The helical face of this DUF2188 domain-containing protein from Candidatus Peregrinibacteria posed a problem of mixed chemistry. Aspartates and arginines lay side by side, with valines and isoleucines among them, so a binder had to satisfy both charges while covering small hydrophobic patches. All structures and binding outcomes here were computed, and none was measured.

The target sequence was: MWFKCTPQRFVSHRKHDDKWIVKLAGAQRAAAVTEKKVDAVDIGRDIARRNKEELVIKDMKGRIQQKDSYGHDPRNISG

The starting antibody Fv, numbered sequentially along each chain, was: VH: EVQLVESGGGLIQPGGSLRLSCVVSGFTSGLLPMSWIRQAPGKGLEWVSVIFRDGDTDYADSVKGRFTISRDSSQNTLYLQMNSLRAEDTAVYYCARGFFGPSAWGQGTLVTVSS VL: DIQMTQSPSPLSASVGDRVTITCQASQDIGYYLNWYQQKPGKAPKLLIHDTNTLEAGVPSRFSGSGSGTDFTFTISSLQPEDIATYYCQQYKNLPFTFGGGTKVEIK

The predicted pose of the binder on its target:
Amino acid sequence: MWFKCTPQRFVSHRKHDDKWIVKLAGAQRAAAVTEKKVDAVDIGRDIARRNKEELVIKDMKGRIQQKDSYGHDPRNISG
Amino acid sequence: EVQLVESGGGLIQPGGSLRLSCVVSGFTSGLLPMSWIRQAPGKGLEWVSVIFRDGDTDYADSVKGRFTISRDSSQNTLYLQMNSLRAEDTAVYYCARGFFGPSAWGQGTLVTVSS
Amino acid sequence: DIQMTQSPSPLSASVGDRVTITCQASQDIGYYLNWYQQKPGKAPKLLIHDTNTLEAGVPSRFSGSGSGTDFTFTISSLQPEDIATYYCQQYKNLPFTFGGGTKVEIK
């Protein structure tokens, strides 16, 4: 549990329609739904960079593939 | 399937102005960053400008103060207003979906700046 | 700015050959690198994002590897439809920059 932690923005695969979802942890609604993973990652990275979040990218099986932190420098794209 | 179609290119004298348009069609959920990328004849690719999901913008140093990126309220059309054009702005201008990894590109529109 | 240097350019090969293109960054870019294919008269097409992740529909003969400053793009068995110019692109720091391109030709 994070107590002064960076909010997490997830990029994950939705199996029933084979789409990619961009969603803040705990939100009820996705910020975006895309057909291609690369587009979801691009959107998620934009949002995470602007909102100083951690971008968490999952693979087709829901495993964490990549985390990028943007908590302190919006020009620094790396985690 | 996303399609992007640029228009507005042409022959213009140095110091002139042109506005490029990019019409985006196909299914998309949410606002994507959108980019302009150019390619001088026989040369490589150069990023020109981006508009982000929240409407914030950024520009290559070579075009700052002369070019303005924008999009309409429907988010279906991207624009590049190009003022004070110079010979070195001669290029094919592509619009592209995305910024960190542009994933879909239009066919390009040629801008030629010559006397 | 981060300079991206590609080699070789140009590159001639026969159908069926293994083709290797390198891309070197002037500073550490981690894995934040994409590869594009541009056929003559056409727009670039994203083939590989994040160093080694193939786009959907991209044939498995294409692959990417590397990290940090040294990256490799490979076509395992060159096909006639692979004649194109290939570009790497970094997205670690603004401005995002492309390599100078590698034109792949058939002998």
């Amino acid at each position: 549990m994070w107590f002064k932690c960076t909010p997490q923005r997830f990029v994950s695969h939705r199996k029933h329609d084979d789409k990619w979802i961009v969603k803040l942890a705990g939100a009820q609604r996705a910020a975006a739904v895309t057909e291609k993973k690369v587009d979801a990652v691009d959107i998620g990275r934009d949002i995470a960079r602007r909102n100083k979040e951690e971008l968490v990218i999952k693979d087709m099986k829901g495993r964490i593939q990549q985390k990028d932190s943007y908590g302190h420098d919006p020009r620094n794209i790396s985690g | 399937e996303v399609q992007l179609v640029e228009s507005g290119g042409g022959l213009i004298q140095p110091g002139g102005s042109l506005r490029l348009s990019c019409v985006v069609s196909g299914f998309t959920s949410g606002l994507l960053p959108m980019s302009w990328i150019r390619q001088a004849p026989g040369k490589g690719l150069e990023w020109v400008s981006v508009i982000f999901r929240d409407g914030d913008t950024d520009y290559a140093d070579s075009v700052k103060g002369r070019f303005t990126i924008s999009r309409d309220s429907s988010q279906n059309t991207l624009y590049l207003q190009m003022n004070s054009l110079r010979a070195e702005d001669t290029a094919v201008y592509y619009c592209a979906r995305g910024f960190f990894g542009p994933s879909a590109w239009g066919q390009g529109t040629l801008v030629t700046v010559s006397s | 700015d981060i300079q991206m240097t590609q080699s070789p350019s140009p590159l001639s090969a026969s159908v069926g050959d293994r083709v290797t293109i390198t891309c070197q960054a002037s500073q550490d870019i981690g894995y934040y690198l994409n590869w594009y294919q541009q056929k003559p008269g056409k727009a670039p097409k994203l083939l590989i994002h994040d160093t080694n992740t193939l786009e959907a529909g991209v044939p498995s003969r294409f692959s990417g590897s590397g990290s940090g400053t040294d990256f490799t793009f490979t076509i395992s068995s060159l096909q006639p439809e692979d004649i194109a110019t290939y570009y790497c692109q970094q997205y670690k720091n603004l401005p995002f920059t492309f390599g100078g391109g590698t034109k792949v030709e058939i002998k």

Residues marked heavy or light belong to the antibody, and all others to the target. Initially, heavy CDR-H3 met Asp39 and Asp42, heavy CDR-H2 reached Asp46 and Arg50, and the light chain covered Val38, Arg45 and the strand bearing Gln66 and Asp68.

The first mutant carried heavy Gly101Ser in CDR-H3, where glycine had hydrogen-bonded to Asp42 through its backbone. Predicted affinity rose sharply relative to the starting design. Serine kept that bond, while heavy Arg97 now packed against Asp39 and heavy Arg53 moved from Ile47 to Ile43. Being less flexible than glycine, serine may have steadied the loop. This mutant became the running best.

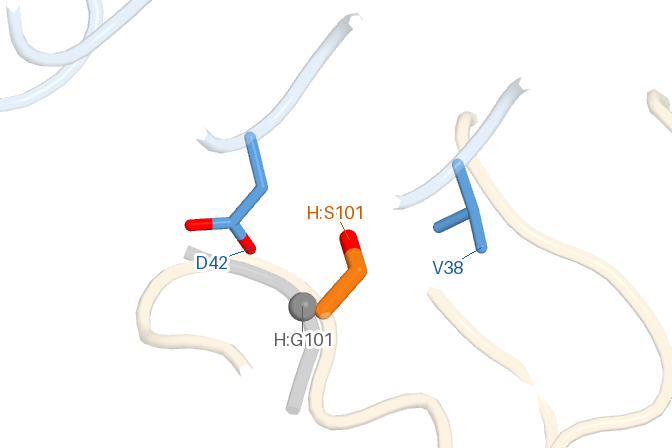
Heavy Gly101Ser is shown near Val38 and Asp42, with the old residue gray, the new one orange and target residues blue. Only one of the repeated predictions is pictured each time, with dashes for its possible hydrogen bonds; some don't hold up in repeat predictions, and the text doesn't count them.

Heavy Pro33Phe was combined with light Tyr32Met and Tyr91Trp. The proline had grazed Asp42 and Ile43, light Tyr32 had hydrogen-bonded to Asp68, and both tyrosines had packed against Arg45. In simulations, this mutant bound far less favorably than the running best. The antibody shifted, and although phenylalanine settled against the helix, methionine found no stable partner and tryptophan lost the tyrosine's hydrogen bonds to Arg45 and Ser78. Lost polar contacts or added bulk could have been responsible.

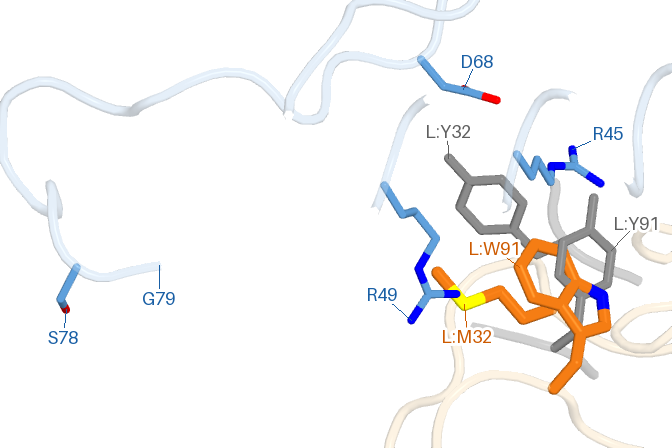
Light Tyr32Met and Tyr91Trp are shown with Arg45, Asp68 and Ser78.

Next came heavy Phe100Leu with light Tyr31Leu and Thr53Glu. The phenylalanine had lain across Asp42, Arg45, Asp46 and Ile77, the tyrosine had hydrogen-bonded to Arg45 and Asp68, and the threonine had brushed Lys37 and Gln65. The binder with these changes was predicted to underperform the running best badly. Heavy Leu100 no longer reached Asp46, and neither new light residue held a contact. Replacing two rings with leucines probably sacrificed both coverage and hydrogen bonding.

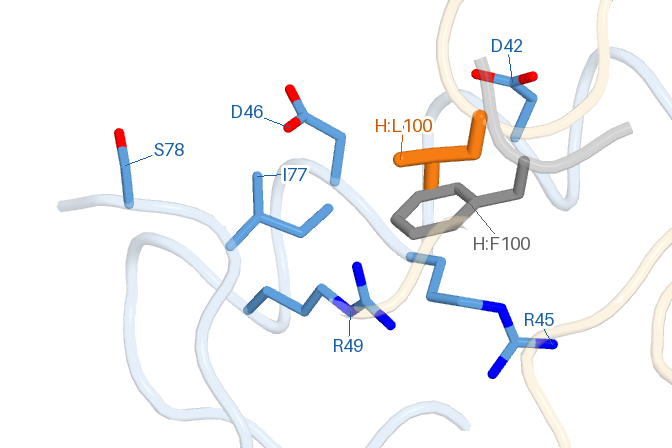
Heavy Phe100Leu is shown with Asp42, Arg45, Asp46 and Ile77.

Heavy Phe99Pro altered a CDR-H3 residue whose backbone had hydrogen-bonded to Asp42. Here the change lowered predicted binding greatly. Proline rested against Asp42 without the bond, and neighboring heavy-chain contacts rearranged. Because proline has no amide hydrogen, it likely deprived the carboxylate of a donor.

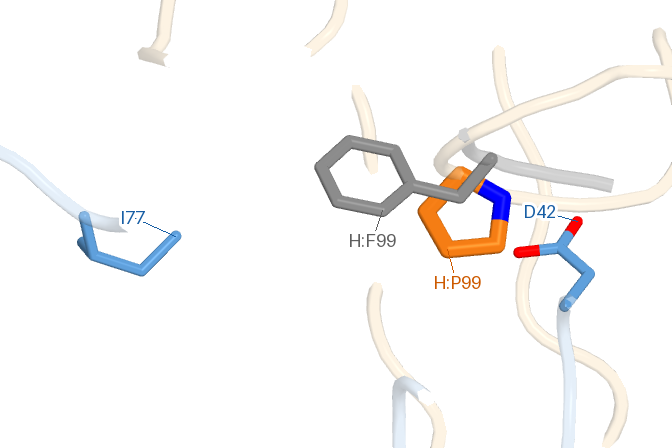
Heavy Phe99Pro is shown with Asp42 and Ile77.

Another mutant joined heavy Leu32Lys, Asp56Asn and Phe100Tyr. The leucine had touched Ile43, the aspartate had formed a salt bridge with Arg50, and the phenylalanine had spanned the helix and Ile77. In predicted binding, this was a large step backward from the running best. Lysine still touched Ile43, but asparagine only skimmed Arg50 and tyrosine lost Ile77. Removing a salt bridge and putting charge against a hydrophobic patch were both plausible costs.

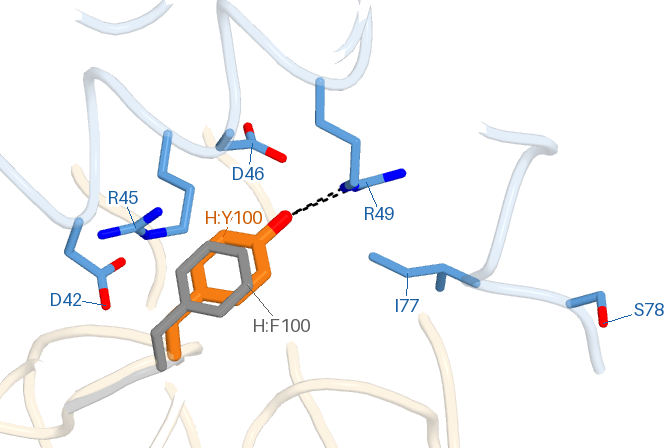
Heavy Phe100Tyr is shown with Asp42, Arg45, Asp46 and Ile77.

Heavy Phe52Tyr was tried with light Tyr91His and Leu94Met. The phenylalanine had packed against Asp46 and Arg50, the tyrosine had hydrogen-bonded to Arg45 and Ser78, and the leucine had touched Ile77. For this mutant, predicted affinity rose above the running best. Heavy Tyr52 stayed on Asp46, histidine made little contact with Arg45, and methionine met Gly79. Heavy Arg53 gained a backbone hydrogen bond to Asp46, but with other bonds lost, the contacts offered no clear explanation. All three changes were carried forward.

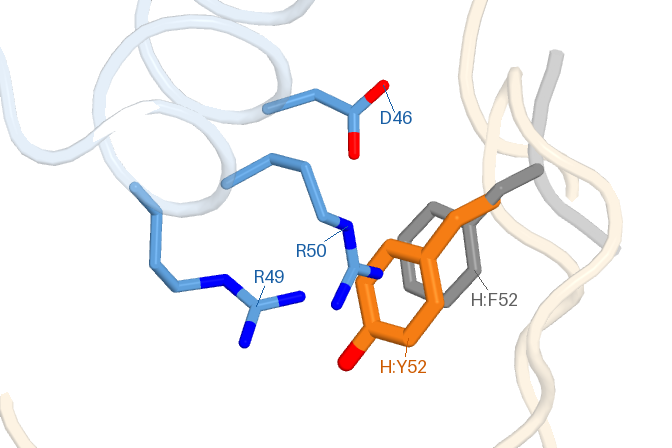
Heavy Phe52Tyr is shown with Asp46, Arg49 and Arg50.

Light Tyr31Trp replaced a CDR-L1 ring that had rested on Gln66 and hydrogen-bonded to Asp68. The modelled mutant bound less favorably than the running best. Tryptophan made no lasting contact, suggesting that this strand suited the shape and hydroxyl of tyrosine.

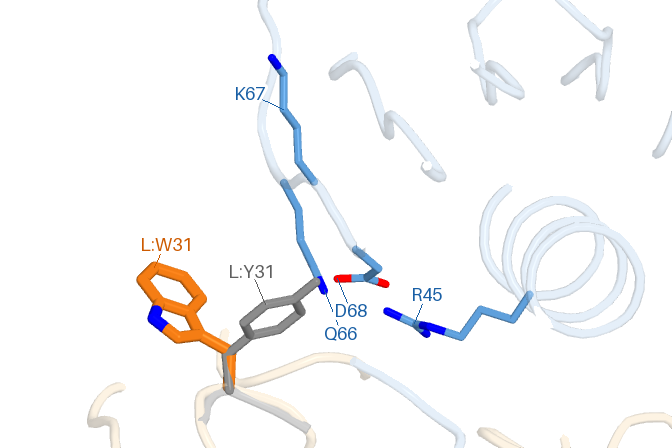
Light Tyr31Trp is shown with Arg45, Gln66 and Asp68.

Heavy Phe99Tyr and Ser103His came with light Glu55Leu. The old residues had respectively bonded to Asp42 through the backbone, hydrogen-bonded to Asp39 and packed against Val38. This binder was predicted to fall far short of the running best. Both hydrogen bonds survived and histidine added packing, but leucine hardly reached Val38, and heavy Tyr52 and Arg97 lost packing on the helix. Crowding at position 103 was one possible cause.

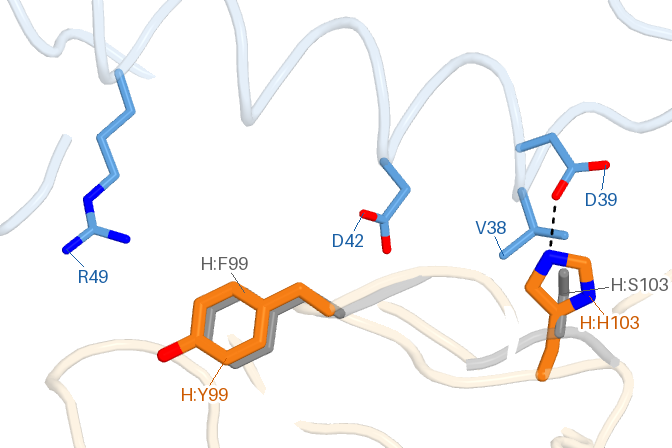
Heavy Ser103His and Phe99Tyr are shown with Val38, Asp39 and Asp42.

Heavy Asp54Pro and Ser101Tyr were paired with light Asp50Phe. The aspartates had formed salt bridges with Arg50 and Arg45 respectively, and the serine backbone had bonded to Asp42. Together, the changes lowered computed binding steeply. Tyrosine kept the backbone bond and reached Val38, Val41 and Arg45, but the antibody shifted and both salt bridges disappeared. The extra packing apparently could not compensate.

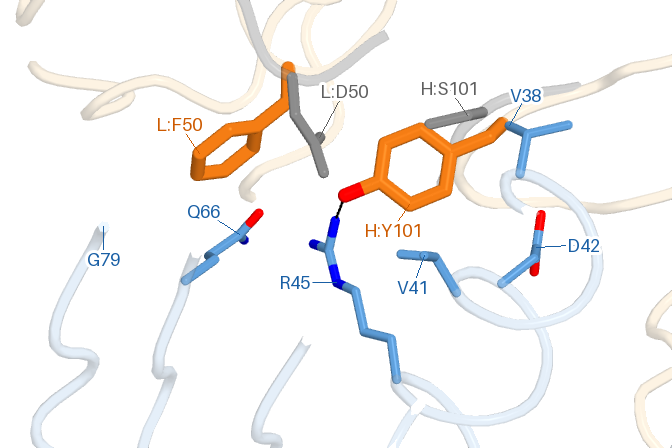
Heavy Ser101Tyr and light Asp50Phe are shown with Val38, Asp42, Arg45 and Gln66.

The following mutant combined heavy Leu32Ile with light Glu55Val and Phe96His. The leucine had packed against Asp39 and Ile43, the glutamate had touched Val38, and the phenylalanine had no stable partner. In predicted binding, this was an improvement over the running best. Isoleucine additionally reached Asp42, and heavy Tyr52 regained Arg50, while valine merely brushed Lys36 and histidine held no contact. A closer fit along the helix may have helped, though no change was isolated. All three were kept.

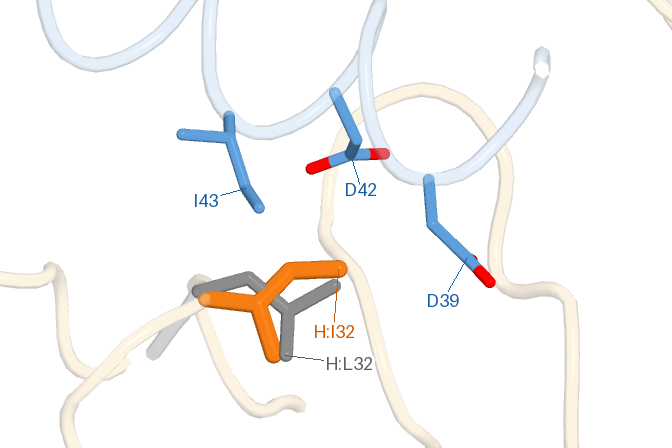
Heavy Leu32Ile is shown with Asp39, Asp42 and Ile43.

Heavy Leu31Ile was tested with light Tyr32Trp and His49Lys. The leucine had grazed Ile43, the tyrosine had packed against Arg45 and hydrogen-bonded to Asp68, and the framework histidine had covered Val38. Predicted affinity fell far below the running best. The complex could not be modelled reliably, so any blame on the lost hydroxyl or the new charge beside Val38 remained speculative.

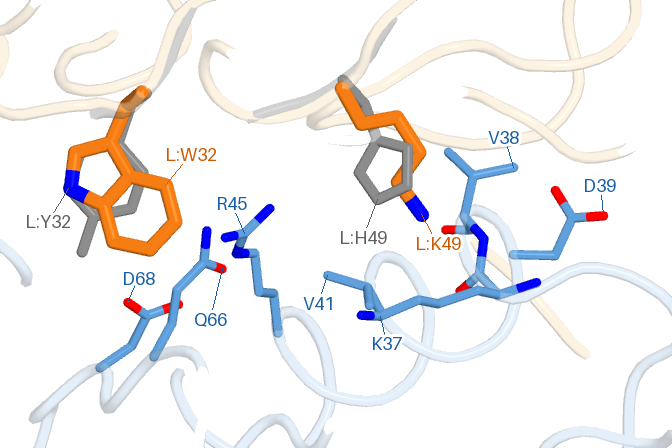
Light Tyr32Trp and His49Lys are laid onto the earlier design's pose near Val38, Arg45 and Asp68.

Light Thr53Asn changed a CDR-L2 residue that had hydrogen-bonded to Gln65. In simulations, it bound about as favorably as the running best. Asparagine kept that bond and added one to Lys37, while heavy Ile32 lost Asp42. A peripheral bond that competed with water was probably worth little, and threonine was retained.

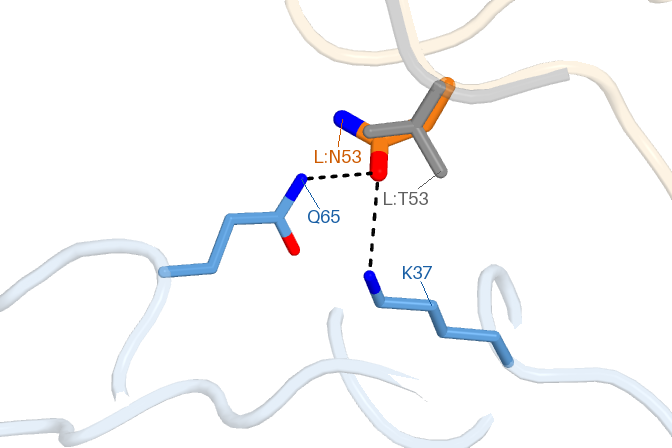
Light Thr53Asn is shown with Lys37 and Gln65.

Heavy Leu31Met, Phe99His and Phe100Leu formed another mutant. The leucine had skimmed Ile43, both phenylalanines had bonded to Asp42 through their backbones, and heavy Phe100 had packed against Asp42 and Arg45. This binder was predicted to underperform the running best. Those contacts persisted, but heavy Arg53 lost its bond to Asp46 and heavy Ile32 slipped off Asp42. The smaller CDR-H3 side chains may have loosened the fit.

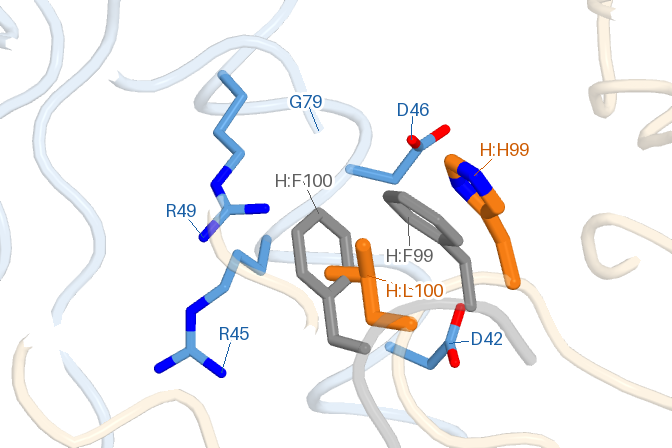
Heavy Phe100Leu and Phe99His are shown with Asp42, Arg45 and Asp46.

Heavy Asp54Thr and Phe100Arg were joined by light Tyr31Glu. The old residues had respectively paired with Arg50, packed against Asp42 and Arg45, and hydrogen-bonded to Asp68. These changes lowered predicted binding severely, and no dependable pose emerged. Tentatively, a lost salt bridge and like charges placed near Arg45 and Asp68 could have contributed.

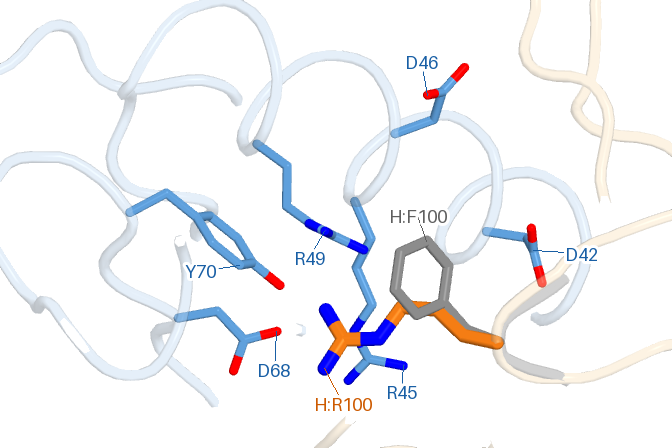
Heavy Phe100Arg is laid onto the earlier design's pose near Asp42, Arg45 and Asp46.

Heavy Tyr52Asp and Ser103Tyr came with light Ala56Glu. The tyrosine had covered Asp46 and Arg50, the serine had touched Val38 and hydrogen-bonded to Asp39, and the alanine had brushed Lys36. In computed binding, this was a major step backward from the running best. New salt bridges reached Arg50 and Lys36, but heavy Asp52 sat close to the like-charged Asp46, and heavy Tyr103 lost the bond to Asp39. Repulsion and lost contacts probably outweighed the new ion pairs.

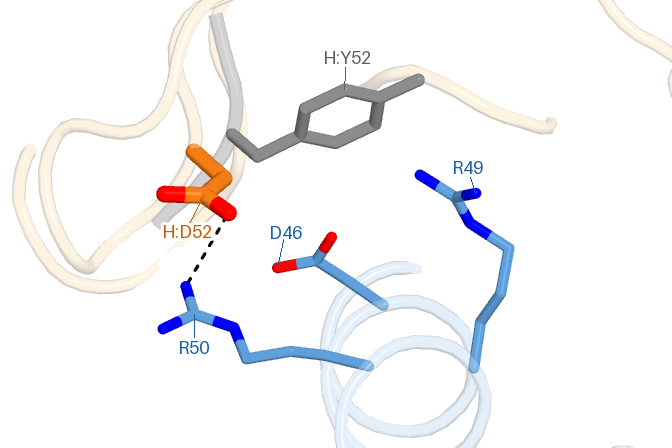
Heavy Tyr52Asp is shown with Asp46, Arg49 and Arg50.

The best design overall carried heavy Leu32Ile, Phe52Tyr and Gly101Ser with light Glu55Val, Tyr91His, Leu94Met and Phe96His. It was predicted to bind far better than the start, with a confidently modelled interface.

Its sequence was: VH: EVQLVESGGGLIQPGGSLRLSCVVSGFTSGLIPMSWIRQAPGKGLEWVSVIYRDGDTDYADSVKGRFTISRDSSQNTLYLQMNSLRAEDTAVYYCARGFFSPSAWGQGTLVTVSS VL: DIQMTQSPSPLSASVGDRVTITCQASQDIGYYLNWYQQKPGKAPKLLIHDTNTLVAGVPSRFSGSGSGTDFTFTISSLQPEDIATYYCQQHKNMPHTFGGGTKVEIK

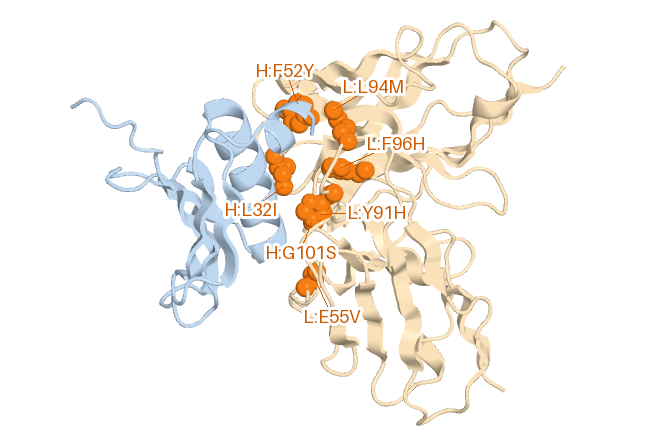
The final complex is shown with the target pale blue, the binder pale orange and side chains that differ from the start as orange spheres.

For this target, the predictions favored backbone hydrogen bonds from heavy positions 99 to 101 to Asp42, with serine preferred to glycine at 101. The best design also placed heavy Phe100 over Asp42 and Arg45, an aliphatic heavy Ile32 against Ile43, and an aromatic heavy Tyr52 across Asp46 and Arg50. Its charges were matched, with heavy Arg97 and the small, polar Ser103 at Asp39, heavy Asp54 and Asp56 at Arg50, and light Asp50 at Arg45. Light Tyr31 and Tyr32 supplied hydrogen bonds to Asp68, and light Leu46 and His49 covered Val38.

Single changes argued against proline at heavy 99 and tryptophan at light 31. Combined changes argued less firmly against removing the acidic partners of the target's arginines, replacing heavy Phe100 or light Tyr32, adding bulk at heavy 101 or 103, and placing an acid beside Asp46.